The target is the ribonuclease P protein component from Peptococcaceae.

Target sequence: MIKKIYRLKSPKDFRKAYQKGKSLVNPYLVLYCRKNQKDQYRIGFSISKKVGKAVIRNRVKRRLREICRLHERIFPKGWDLIFVARVRIKDASYRVMEKSVFDLVKRMGDQSWFNY

Starting nanobody, numbered sequentially along the chain: QVQLQESGGGLVQAGGSLRLSCAVSGSGIQVNVTDWYRQAPGKQRELVASLTRGGGTWYADSVKGRFTITRDNAKNTVYLQMNSLKPEDTAVYYCHALILFLGGGPDPHDYWGQGTQVTVSS

Every structure and binding effect here is computed, and none is measured.

## Round 1: L98Y

We begin in the nanobody's CDR3 with L98Y, replacing a leucine that just grazes the target's V30 and V84. Predicted binding is weaker. The tyrosine reaches target R86 and hydrogen-bonds to the backbone of V87, and binder D110 gains a salt bridge to K50. But D110 loses its hydrogen bond to S48, and binder D107 leaves K49, so the larger ring probably unsettles the loop.

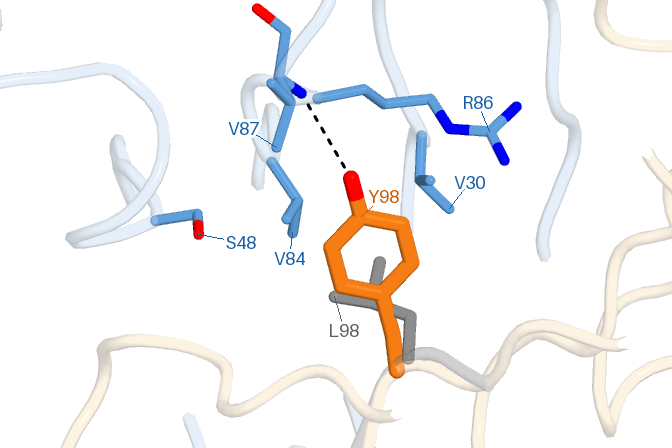
L98Y near target V30, V84, R86 and V87, with the old side chain gray, the new one orange and target residues blue. Here and below, any dashes link polar atoms that lie close in one sampled model; the text counts only contacts that most of the models share.

## Round 2: P106G

P106G removes a CDR3 proline that rests against target F14 and hydrogen-bonds through its backbone to S46. The modelled interface deteriorates. Glycine makes no lasting contact, so in this setting the loop seems to give up a foothold without finding another.

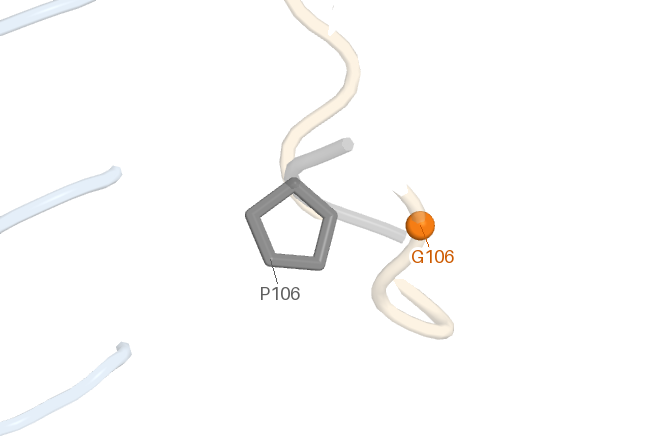
P106G, with the old binder overlaid on the new pose and no target residue close enough to draw.

## Round 3: V33R

Now to CDR1, where V33R replaces a valine nestled against V30 on a target strand. Predicted binding is much weaker, and the complex cannot be placed reliably. We can only infer why: a long, charged side chain is a poor match for a hydrophobic spot with target R86 nearby.

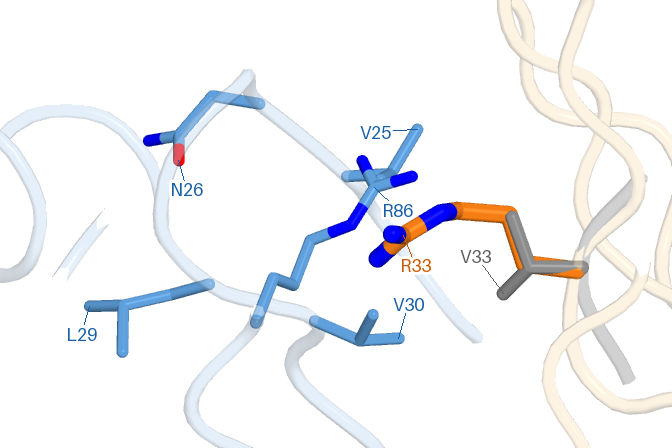
V33R laid onto the earlier pose, near target V25, V30 and R86.

## Round 4: F101R

In CDR3, F101 lies against R15 and Y18 on a target helix, and the swap is F101R. The modelled interface deteriorates sharply, leaving no trustworthy pose. Repulsion between the new arginine and target R15 is a plausible cause.

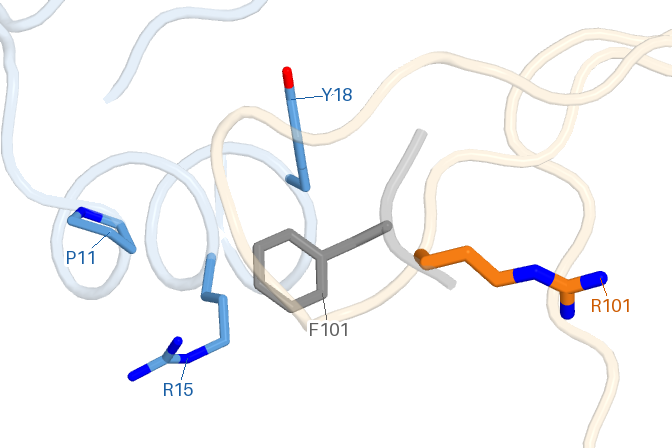
F101R with target P11, R15 and Y18.

## Round 5: D107R

D107R reverses the charge of a CDR3 aspartate that leans on target K49. Predicted binding hardly moves. The arginine still touches K49 despite their like charges, which suggests the incumbent draws little benefit from a negative charge here.

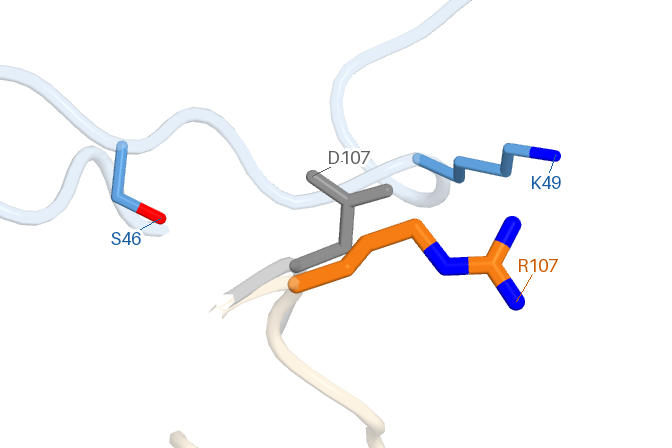
D107R beside target S46 and K49.

## Round 6: V33A

V33A shortens the CDR1 valine that meets target V30. The result is far weaker predicted binding, with no dependable pose. Since alanine and arginine both fare badly, this position probably needs a hydrophobic side chain of about valine's size.

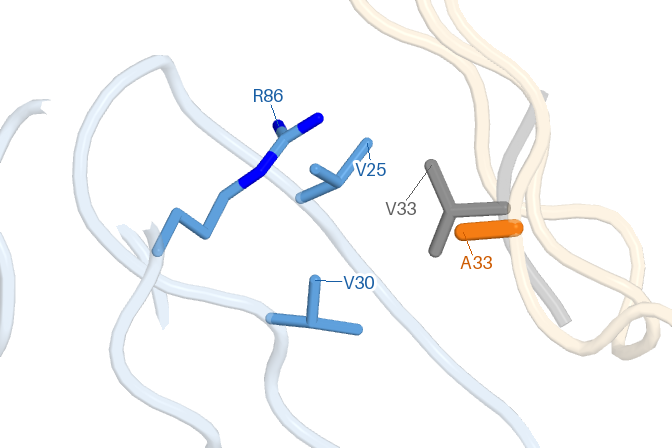
V33A with target V25, V30 and R86.

## Round 7: F101Q

With F101Q, a neutral amide replaces the CDR3 ring that contacts target R15 and Y18. The modelled interface holds steady. Glutamine only brushes Y18, and binder N32 stops pressing against target Y32. The ring therefore looks dispensable, and arginine's earlier trouble more likely came from its charge or length.

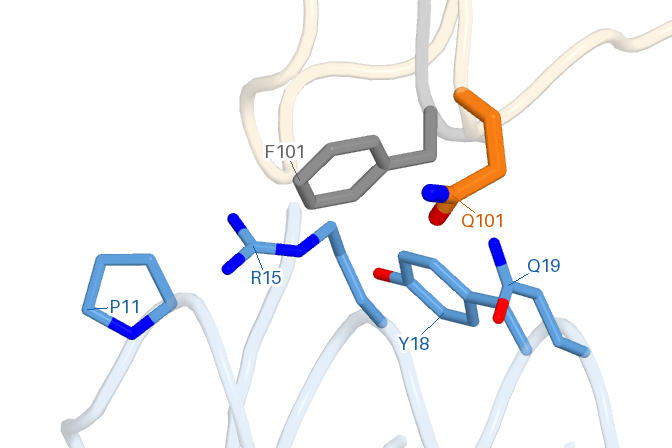
F101Q among target R15, Y18 and Q19.

## Round 8: D110Q

Further along CDR3, D110 hydrogen-bonds to target S48 and sits against K50. D110Q removes its charge. Predicted binding becomes much weaker, and the pose is too uncertain to read. Glutamine can also hydrogen-bond, so what seems to matter is aspartate's shorter reach or its negative charge beside the lysine.

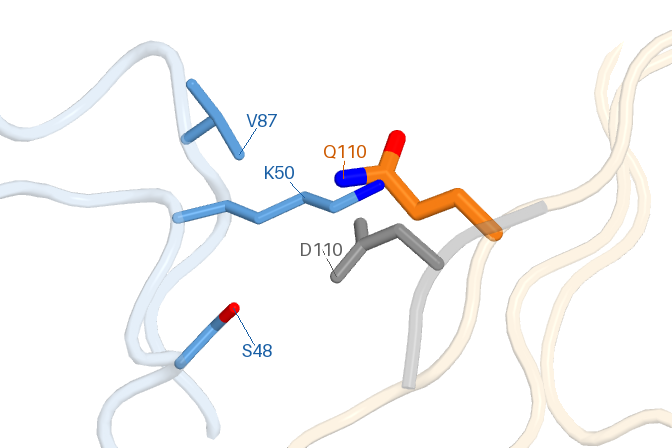
D110Q near target S48, K50 and V87.

## Round 9: G104R

G104R adds a long side chain to a CDR3 glycine that skims target R15. We see no real change in predicted binding. The arginine finds no stable partner and may simply point into solvent.

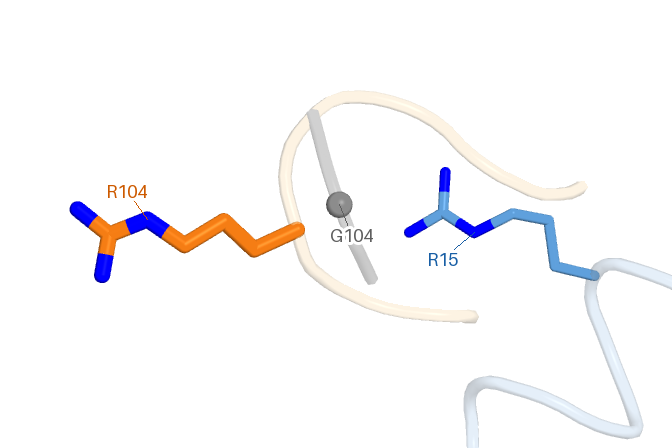
G104R with target R15.

## Round 10: G56T

Over in CDR2, G56 makes only faint contact with S23 and V25 on a target strand. We swap it for threonine, and the modelled interface improves. T56 hydrogen-bonds to the backbone of S23 and rests on L24. With both a hydroxyl and a methyl group, threonine seems well suited to an exposed stretch of strand. G56T joins the incumbent.

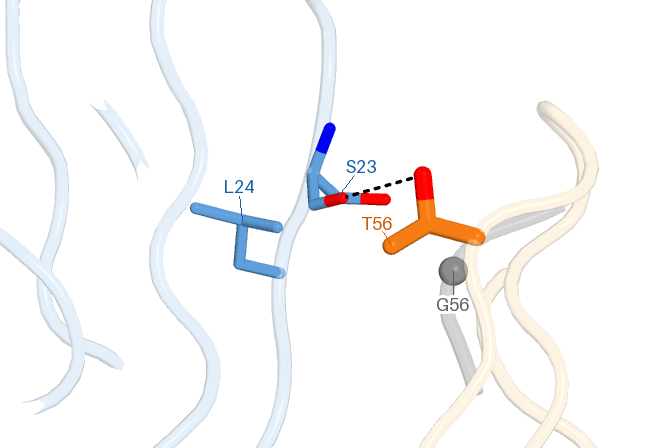
G56T beside target S23 and L24.

## Round 11: P106G

We try P106G on the incumbent carrying T56, where the CDR3 proline touches target F14. Predicted binding stays about level. Glycine lightly brushes Y18 and S46. The proline lacks its earlier hydrogen bond to S46 in this model, so there may be less to lose. The incumbent keeps it.

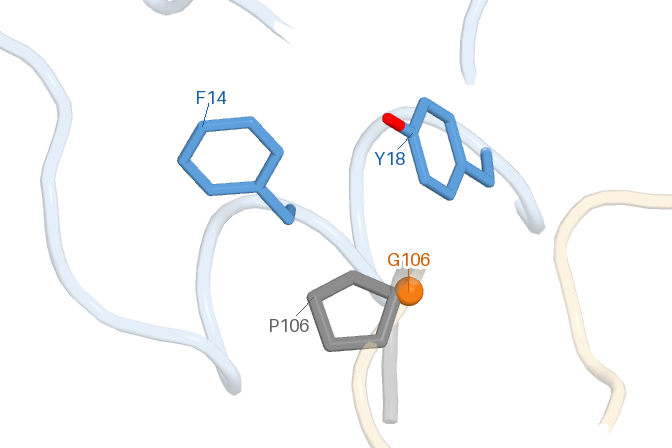
P106G with target F14 and Y18.

## Round 12: T57K

T57K alters a CDR2 threonine at the very edge of contact with target R107. The modelled interface is essentially unchanged. Lysine is just as marginal, probably too far out for its charge to count.

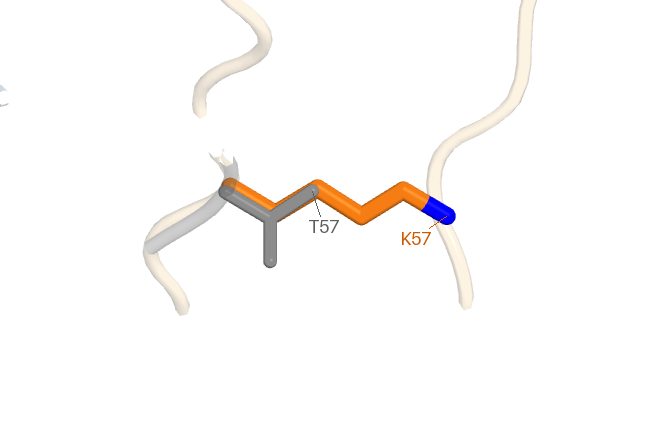
T57K, with no target residue near enough to be shown.

## Round 13: N32Q

In CDR1, the binder's N32 lies against the target's Y32 and hydrogen-bonds to it. N32Q lengthens that side chain by a carbon. Predicted binding is stronger. Glutamine keeps both interactions, although binder R53 loses a hydrogen bond to the backbone of target Y18, and binder L100 leaves target Y32 and V84. These contacts don't explain the gain, though the longer amide may fit more comfortably. The incumbent is now N32Q/G56T.

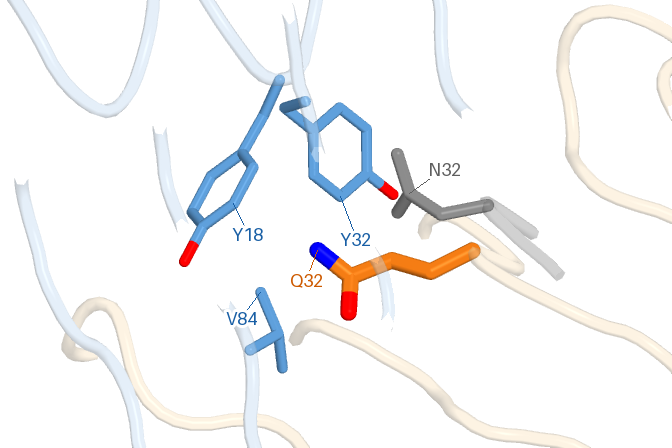
N32Q among target Y18, Y32 and V84.

## Round 14: D107L

In this incumbent, CDR3's D107 hydrogen-bonds to target S46 and the backbone of I47, and touches I47 and K49. D107L makes it hydrophobic. Predicted binding is much the same. Leucine only grazes Y18 and S46, so the aspartate's hydrogen bonds apparently add little overall, perhaps because water satisfies it about as well.

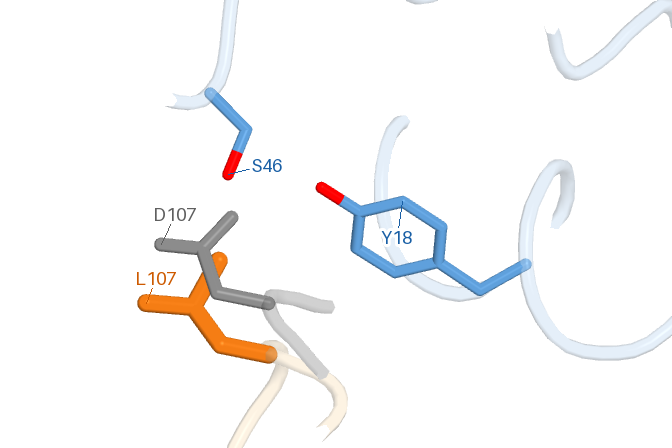
D107L near target Y18 and S46, with the old binder overlaid on the new pose.

## Round 15: D107Y

D107Y puts an aromatic ring in place of that same aspartate and its contacts with target S46, I47 and K49. The modelled interface neither improves nor deteriorates appreciably. Tyrosine settles against target Y18, while binder V33 leaves V30 and binder T52 leaves L24. With arginine, leucine and tyrosine all tolerated, position 107 appears permissive.

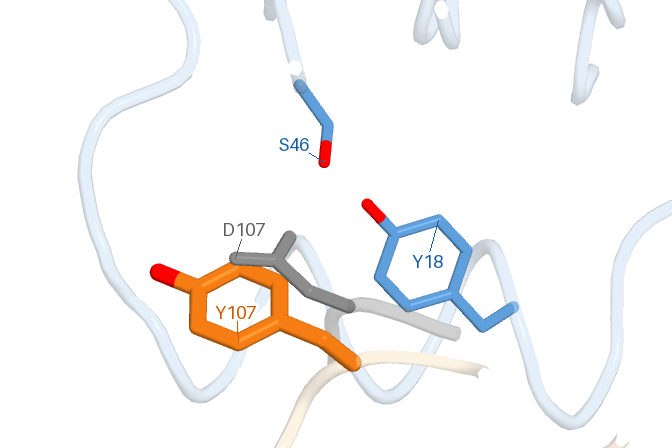
D107Y near target Y18 and S46, with the old binder overlaid on the new pose.

## Round 16: Q30Y

The binder's Q30, in CDR1, sits just within reach of target Y18 and Q19. After the swap Q30Y, predicted binding is far weaker. Yet the tyrosine lies against Q19, and binder R53 regains its hydrogen bond to the backbone of Y18. The contacts don't account for the drop, which reminds us that touching more of the target need not help.

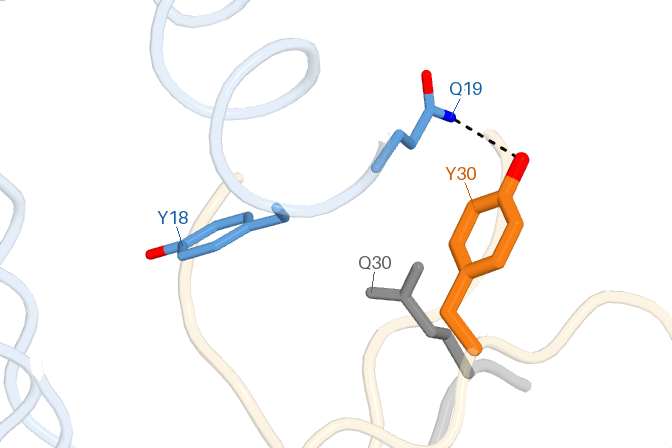
Q30Y beside target Y18 and Q19.

## Round 17: P108R

P108R replaces a CDR3 proline that rests on target S48 and V84 and shares a backbone hydrogen bond with K49. Predicted binding comes out about even. Arginine lies along target Y18 and V84 and hydrogen-bonds to target Y32. Binder F101 gains a backbone hydrogen bond to R15, and D110 a salt bridge to K50. Meanwhile, binder V33 leaves V30, and T52 and T56 leave L24, so gains and losses plausibly cancel.

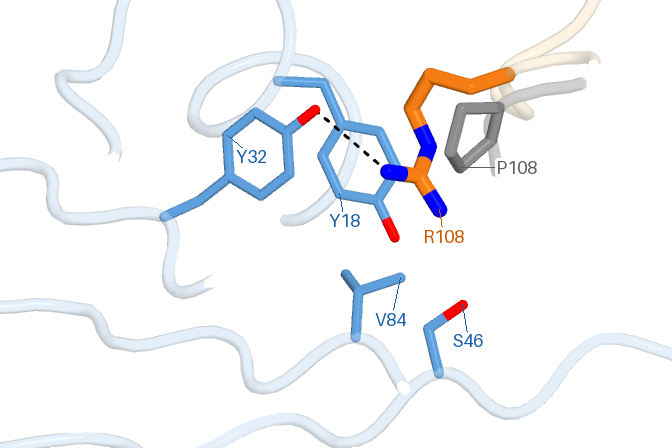
P108R with target Y18, Y32, S46 and V84, the old binder overlaid on the new pose.

## Round 18: P106G

We apply P106G to the N32Q/G56T incumbent, whose CDR3 proline makes backbone hydrogen bonds to target Y18 and S46. Here the modelled interface improves. The backbones of binder G106 and F101 hydrogen-bond to target R15, while L100 gains contact with R15 and D107 with Y18. Binder V33 leaves V30, and T52 and T56 leave L24.

The same swap has now been harmful, neutral and helpful. Glycine's flexibility probably pays only when the rest of the binder lets CDR3 settle against the target helix. The incumbent becomes N32Q/G56T/P106G.

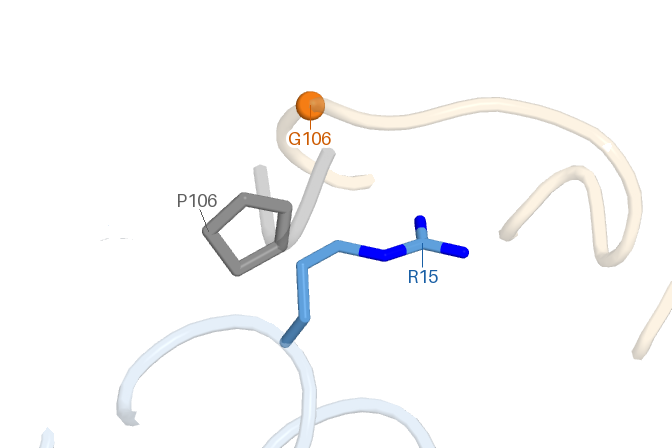
P106G beside target R15, with the old binder overlaid on the new pose.

## Round 19: Q32Y

The binder's Q32, in CDR1, now rests against target Y32 and hydrogen-bonds to it and to the backbone of Y18. With Q32Y, predicted binding is about unchanged, though the pose shifts. The new ring contacts target Y18, Y32 and V84, and its backbone hydrogen-bonds to target Y32. Binder Q30 and V31 pick up Y18, binder V33 moves from V25 to V30, and binder L100 loses R15 and Y18. This looks like an even trade between CDR1 and CDR3, and the incumbent stays.

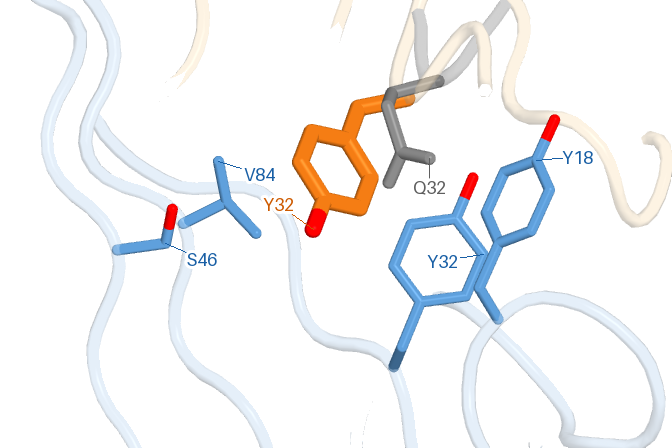
Q32Y with target Y18, Y32, S46 and V84, the old binder overlaid on the new pose.

## What the predictions favor

The best design is N32Q/G56T/P106G, with a confidently modelled interface and much stronger predicted binding than the starting nanobody.

Its sequence: QVQLQESGGGLVQAGGSLRLSCAVSGSGIQVQVTDWYRQAPGKQRELVASLTRGGTTWYADSVKGRFTITRDNAKNTVYLQMNSLKPEDTAVYYCHALILFLGGGGDPHDYWGQGTQVTVSS

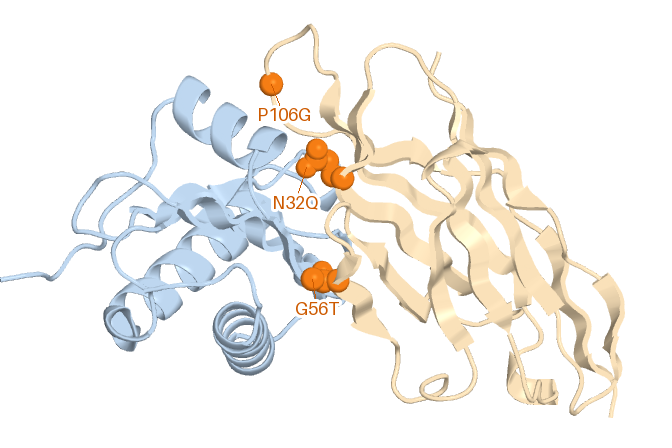
The final complex, with the target pale blue, the binder pale orange and the changed side chains as orange spheres.

Along the target's strands, the predictions favor a compact hydrophobic side chain at binder position 33, where valine meets V25 or V30. They favor threonine over glycine at 56, hydrogen-bonding to the backbone of S23. At 32, glutamine links target Y32 to the backbone of Y18, and tyrosine does about as well. Binder W58 covers target V25, N26 and P27, D35 forms a salt bridge with R86, and R53 hydrogen-bonds to the backbone of Q19, though no swap tests these.

Against the target helix, the models favor a pliable CDR3. Binder L100 lies across R15, Y18 and Q19, while the backbone at 101, 104 and 106 hydrogen-bonds to R15. Glycine at 106 helps only once Q32 and T56 are both present. Aspartate is favored at 110, beside target K50. Positions 57, 104, 107 and 108 tolerate the swaps tried, even positive charges.

The predictions argue against alanine or arginine at 33, arginine at 101, glutamine at 110, and tyrosine at 30 or 98. In these models, the target prefers a close fit on its strands and a loop free to meet its helix over simply added bulk.